The target is a pentatricopeptide repeat-containing protein from Pentapetalae, possibly a single domain of it.

Target sequence: MDFLMLITAYGKQGDFIKAKRVLSYMNRNGYVPSVGSHTALMEAYGRGGQYNKGKAVFRRMQTSGPEPSALTYQVILKISVEGNKFKEADAVFEDLIKDEKSPLKPDQNMFHMMIYMHRKAGNYEKARKFFLLNG

Starting nanobody, numbered sequentially along the chain: QVQLQESGGGLVQAGGSLRLSCAASGRTDSINLMAWFRQTPGKEREFVAAIGTSNDDPLYADSVKGRLTISRGNAKNTVSLQMNVLKPDDTAVYYCAAFGTDGGINSLYWGQGTQVTVSS

Co-folded model of the target and the binder:
């Protein structure tokens, strides 16, 4: 257990300034940030109302690494749904489905988030489709 | 391959002071940061403070700012934690930690811990 605990705590509070400061502190002292550290920063941005910055972290992970984990996808979906970023949440879910070679598949929490989101948006047919796909 | 030895713990009354020290020995060339964490029974370890081994760049947890000061000691790979205006809530086992990176691989070492007890 290392500085990830601290970034995670700030992430849960939405304090993206302090989360970013800890991650920068790690880097300048020679510590390579993990998938978990980047994911915690994403959560901090999302909870702090900085959804575009959280999305930018996610996209950088997809293109330059470290590779997004299952938890990373749960976080980006969660903050997108909570922020009413419906098109962005749909796009993230489609990325998971389209990558047939990835070991990452949507889990029940992700399906539940998509069902909730589409019911909230009034897209009841789409919510039903996600419910049926989940089984 | 890195050993950490804490010292300076003990019993102190609220409002009092203690100074903790930690020395790293063994294969210390790759150590980049030293830090203090603390733990009360039934809770996870909590970050207190960190400082770079080659720079004077401390980082503090919000709960301790203004009361606790981390500094590098005179000896190589030695840090201390000056603890002032102590409160009963500061009662915990204080652990020294050393963070290193060698060949791109992160390492984390822990001391045995030293008990700090603050009585009211």
């Amino acid at each position: 257990m290392d500085f990830l605990m601290l970034i995670t705590a700030y992430g849960k509070q939405g304090d993206f300034i302090k989360a970013k400061r800890v991650l920068s502190y790690m880097n300048r002292n020679g510590y390579v940030p993990s998938v978990g550290s980047h994911t915690a920063l994403m959560e901090a941005y999302g909870r702090g109302g900085q959804y575009n910055k959280g999305k930018a972290v996610f996209r950088r992970m997809q293109t330059s690494g470290p590779e997004p984990s299952a938890l990373t996808y749960q976080v980006i979906l969660k903050i997108s749904v909570e922020g009413n970023k419906f098109k962005e949440a749909d796009a993230v879910f489609e990325d998971l489905i389209k990558d047939e070679k990835s070991p990452l598949k949507p889990d029940q929490n992700m399906f539940h988030m998509m069902i909730y989101m589409h019911r909230k948006a009034g897209n009841y047919e789409k919510a039903r489709k996600f419910f049926l796909l989940n089984g | 391959q890195v050993q950490l030895q804490e010292s300076g713990g003990g019993l102190v009354q609220a409002g009092g002071s203690l100074r903790l020290s930690c020395a790293a020995s063994g294969r210390t060339d790759s150590i980049n940061l030293m830090a203090w964490f603390r733990q009360t029974p039934g809770k996870e370890r909590e970050f207190v403070a960190a400082i770079g081994t080659s720079n004077d760049d401390p980082l503090y947890a919000d709960s301790v700012k203004g009361r606790l000061t981390i500094s590098r000691g005179n000896a190589k790979n030695t840090v201390s934690l000056q603890m002032n205006v102590l409160k009963p809530d500061d009662t915990a086992v204080y652990y020294c930690a050393a963070f290193g990176t060698d060949g791109g691989i992160n390492s984390l070492y822990w001391g045995q811990g030293t008990q700090v007890t603050v009585s009211s």

All structures and changes in binding described here are computed, and none has been confirmed by measurement.

Against the starting design, N106→S is predicted to leave the nanobody a poorer binder. N106, in CDR3, rests against the target's Y31. Serine is also polar but shorter. The mutant yields no reliable pose, so the contacts cannot explain the decline, and the starting sequence remains the working design.

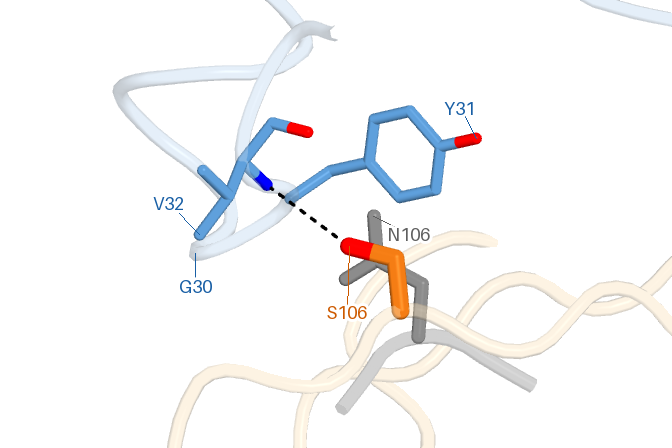
N106→S beside target G30, Y31 and V32, with the old side chain gray, the new one orange and target residues blue. Dashes in these pictures mark polar contacts in a single prediction; the text goes by what most predictions agree on, which may be fewer bonds.

With N55→I/L108→P, the nanobody's predicted hold on the target loosens sharply. N55 in CDR2 hydrogen-bonds to the target's N29, which an isoleucine side chain cannot do. L108 in CDR3 lies against target M1 and D2, and proline would shorten that reach and constrain the backbone. The mutant cannot be placed confidently, and either mutation could be responsible.

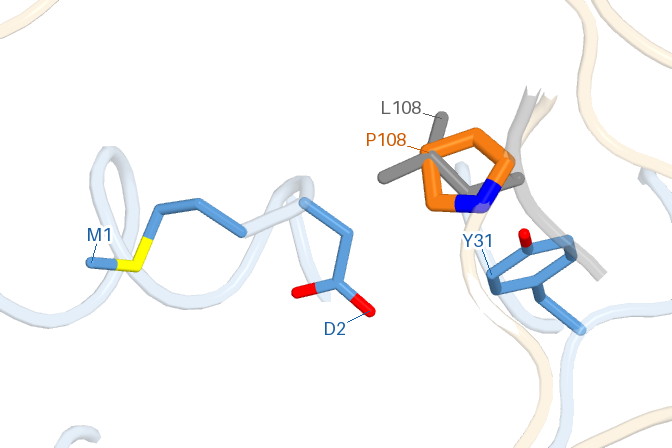
L108→P, overlaid on the earlier pose, near target M1, D2 and Y31.

The L33→H/S107→I mutant is predicted to bind far less strongly than the working design. L33 in CDR1 nestles against target F3, Y25 and N29, whereas S107 in CDR3 only grazes target Y31. A polar histidine ring may suit that largely aromatic patch poorly, but no dependable pose emerges and the isoleucine's share is unknown.

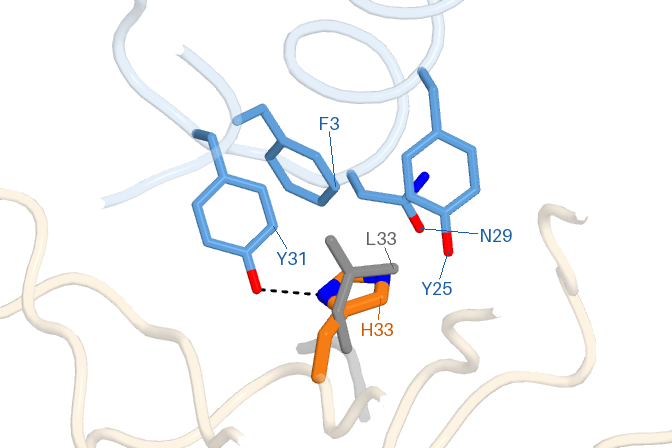
L33→H with target F3, Y25, N29 and Y31.

Carrying D57→W, the modelled complex appears much less stable. D57 in CDR2 forms a salt bridge with the target's R28, lies against its Y25, and makes a backbone hydrogen bond to that tyrosine. Tryptophan removes the negative charge and adds a bulky ring. Either could plausibly explain the loss of a trustworthy pose.

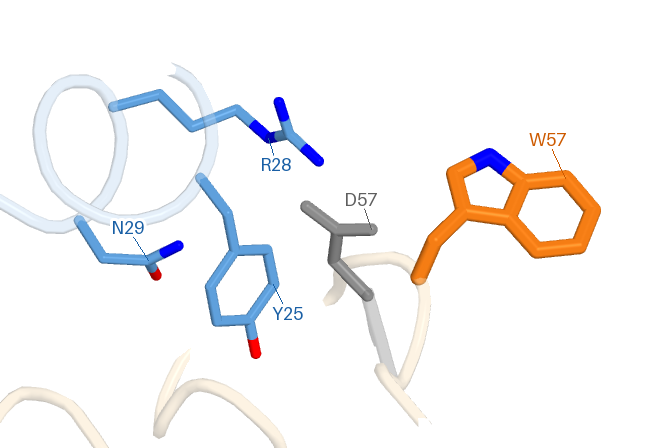
D57→W, overlaid on the earlier pose, near target Y25, R28 and N29.

Given L33→I, binding is expected to improve. Isoleucine meets the same target residues as leucine, F3, Y25 and N29, but branches closer to the backbone. Around it, the nanobody's G52 gains a backbone hydrogen bond to target Y25 and its L59 reaches target R21, while its F47 and A50 lose touch with target F3. The new shape seems to seat the nanobody a little differently while preserving hydrophobic contact. This mutant becomes the working design.

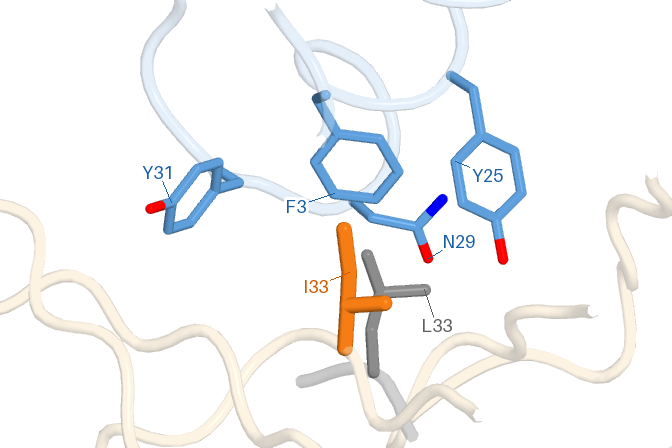
L33→I with target F3, Y25, N29 and Y31.

Against the working design, I51→L/L108→I is predicted to make a better binder. Position 51 in CDR2 keeps its backbone hydrogen bond to target Y25. L108 by now only brushes target M1 and D2, and isoleucine adds a similarly faint contact with Y31. These small differences do not explain the gain or show which mutation supplies it. Both are carried forward.

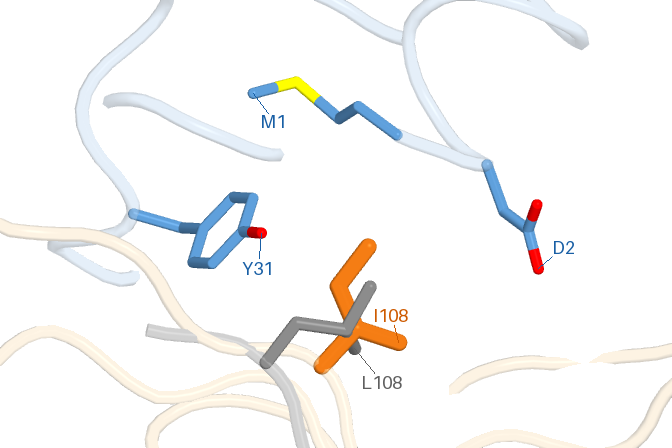
L108→I with target M1, D2 and Y31.

Once L59→V is present, the computed hold on the target loosens. Leucine at this CDR2 position spans target R21 and Y25, whereas valine, one carbon shorter, touches only Y25. The lost reach is a likely cause, and L59 stays.

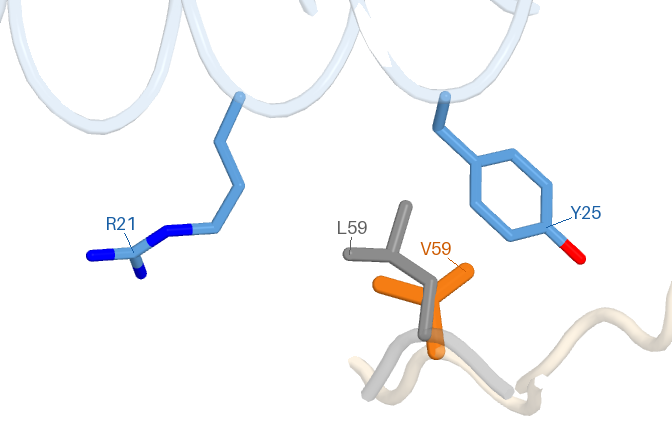
L59→V with target R21 and Y25.

The I33→V/N106→L mutant seems, in the model, to bind far more weakly than the working design. Valine offers less surface to target F3, Y25 and N29. The nanobody's N106 now hydrogen-bonds to the backbone of target V32 as well as touching Y31, and a leucine side chain cannot supply that bond. With no reliable pose, the two effects cannot be separated.

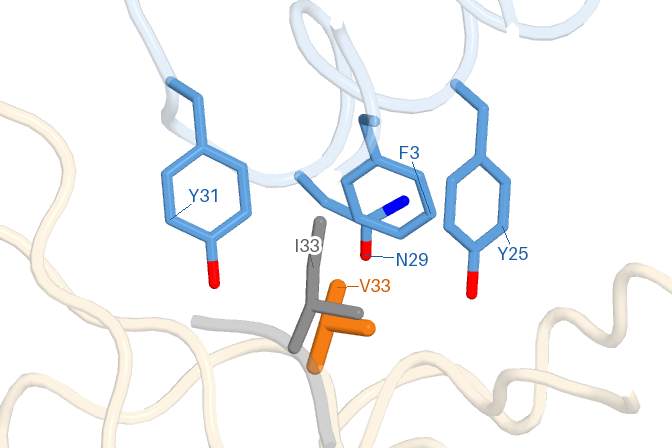
I33→V with target F3, Y25, N29 and Y31.

Carrying G52→N/I108→A, the predicted complex appears less stable. Asparagine at CDR2 position 52 keeps the backbone hydrogen bond to target Y25 and also touches and hydrogen-bonds to N29. Elsewhere, nanobody D62 settles against target K18, and nanobody N106 against target V32. Alanine at 108 retains only a faint contact with target D2. Added contacts evidently need not mean a better design. The cost may lie in losing glycine's backbone freedom or isoleucine's bulk, and neither mutation is kept.

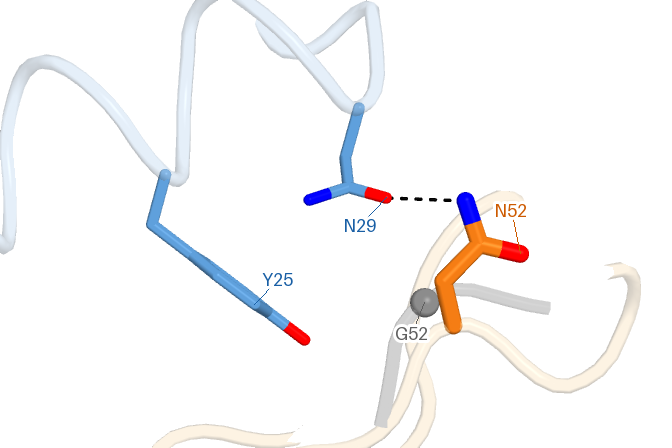
G52→N with target Y25 and N29.

Given G100→V/N106→S, the model expects improved binding. Valine at CDR3 position 100 only skims target Y31, as glycine does, and S106 preserves asparagine's contact with Y31 and its hydrogen bond to the V32 backbone. Neighbouring T101 of the nanobody now lies against target V32 and bonds to its backbone, and framework F47 regains target F3. Nanobody L51 loses its bond to target Y25, and L59 its contact with target R21.

Both mutations enter the working design, although N106→S alone is unfavorable in the starting sequence. Valine may stiffen CDR3 in a shape that suits serine, but the intervening mutations could matter too. A substitution's value can depend on its background.

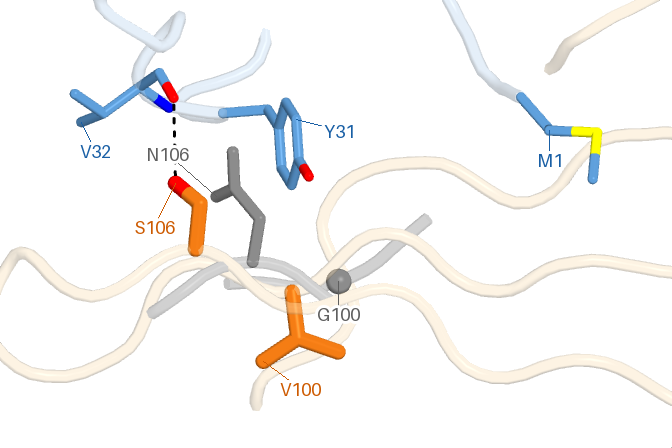
G100→V/N106→S with target M1, Y31 and V32.

Compared with the working design, I33→R/D57→Y is predicted to leave a much poorer binder. Arginine brings a long, charged chain to the patch formed by target F3, Y25 and N29. Tyrosine removes the nanobody carboxylate that pairs with target R28, at a position that now also hydrogen-bonds to target N29. Either could account for the lack of a convincing pose.

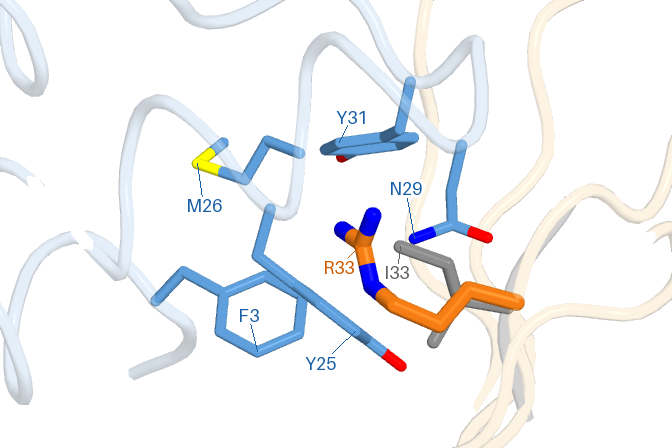
I33→R, overlaid on the earlier pose, near target F3, Y25, M26, N29 and Y31.

With D57→L/S106→M, the modelled hold loosens greatly. Leucine is close to aspartate in size but cannot form the salt bridge to target R28. Methionine replaces a small hydroxyl-bearing side chain beside target Y31 and V32 with a long, nonpolar one. No firm pose results, and lost polar pairing at either site is a plausible cause.

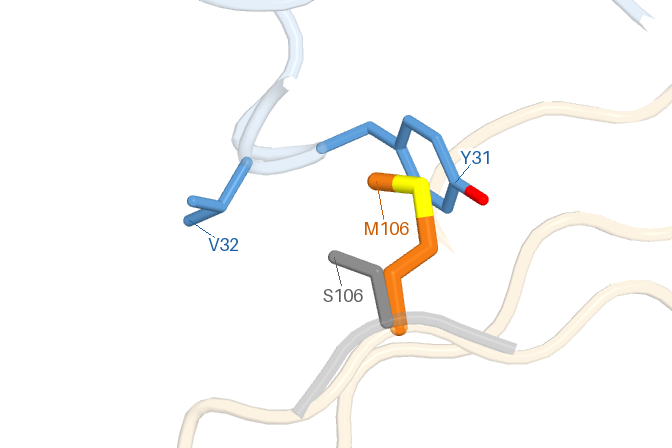
S106→M, overlaid on the earlier pose, near target Y31 and V32.

The I33→G/T101→L mutant is expected to bind far less strongly than the working design. Glycine strips away the side chain that meets target F3, Y25 and N29, while leucine lacks the threonine hydroxyl that can bond to the target's V32 backbone. The pose becomes uncertain, and both losses may contribute.

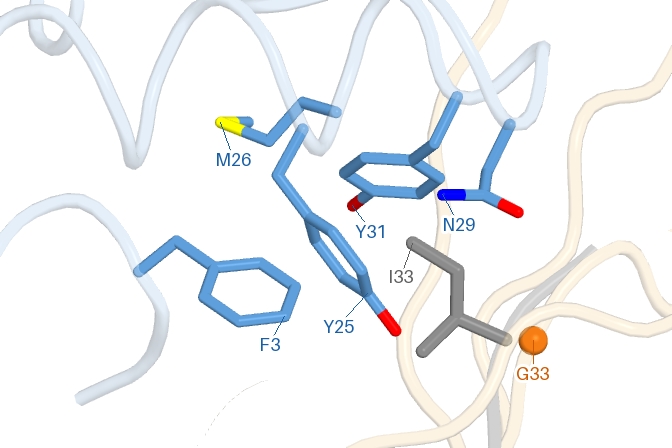
I33→G, overlaid on the earlier pose, near target F3, Y25, M26, N29 and Y31.

Carrying M34→V, the computed complex appears about as stable as the working design's. Although this CDR1 position adjoins I33, neither methionine nor valine makes lasting contact with the target, which probably explains the indifference. M34 is retained.

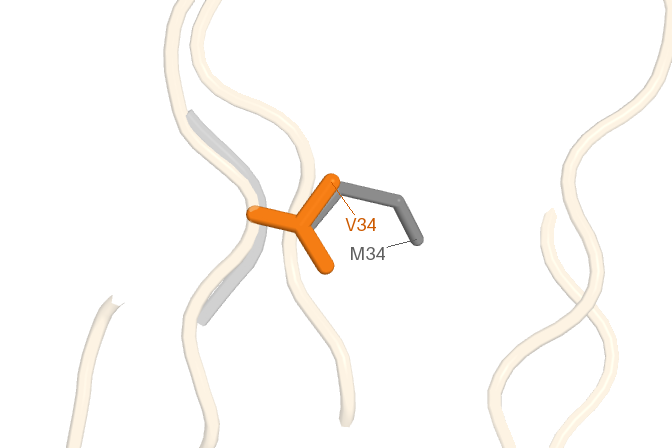
M34→V, with no target residue close enough to be drawn.

Given I33→S/I108→E, predicted binding is greatly diminished. Serine is small and polar where isoleucine covers target F3, Y25 and N29. The nanobody's I108 now rests against target D2, so glutamate would bring like charges together. Lost packing and repulsion are both plausible, but no reliable pose is available to distinguish them.

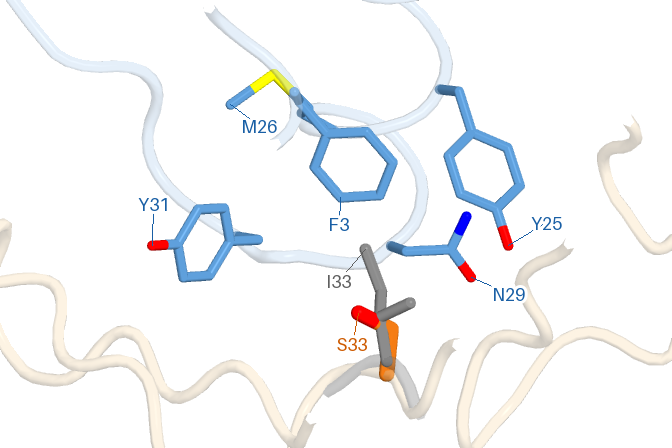
I33→S, overlaid on the earlier pose, near target F3, Y25, M26, N29 and Y31.

The best design overall carries L33→I/I51→L/G100→V/N106→S/L108→I. It is predicted to bind far better than the starting nanobody, with moderate confidence in the modelled interface.

Final sequence: QVQLQESGGGLVQAGGSLRLSCAASGRTDSINIMAWFRQTPGKEREFVAALGTSNDDPLYADSVKGRLTISRGNAKNTVSLQMNVLKPDDTAVYYCAAFVTDGGISSIYWGQGTQVTVSS

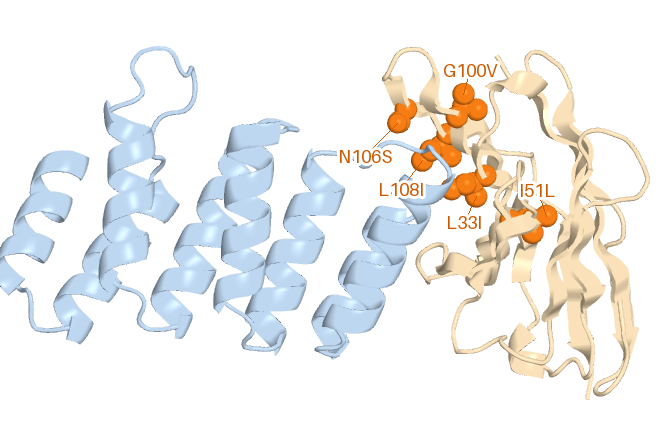
The whole final complex, with the target pale blue, the nanobody pale orange and side chains that differ from the start as orange spheres.

The predictions favor a binder that covers the target's helical F3 and Y25 with hydrophobic side chains. Isoleucine outperforms leucine at nanobody position 33, and leucine outperforms valine at 59, with F47, A50 and F99 completing the cover. Around this patch they favor complementary polar groups: nanobody D57 against target R28 and N29, and D62, never varied, against target K18. At the target's Y31–V32 loop, the preferred arrangement has small hydrogen-bonding residues, T101 and S106, with V100 alongside, while I108 lies against target D2.

The predictions argue most directly against tryptophan at nanobody position 57 and valine at 59. Evidence from paired mutations also discourages other aromatic or aliphatic replacements for D57, smaller, polar or charged residues at 33, large nonpolar residues at 101 or 106, and proline, alanine or glutamate at 108.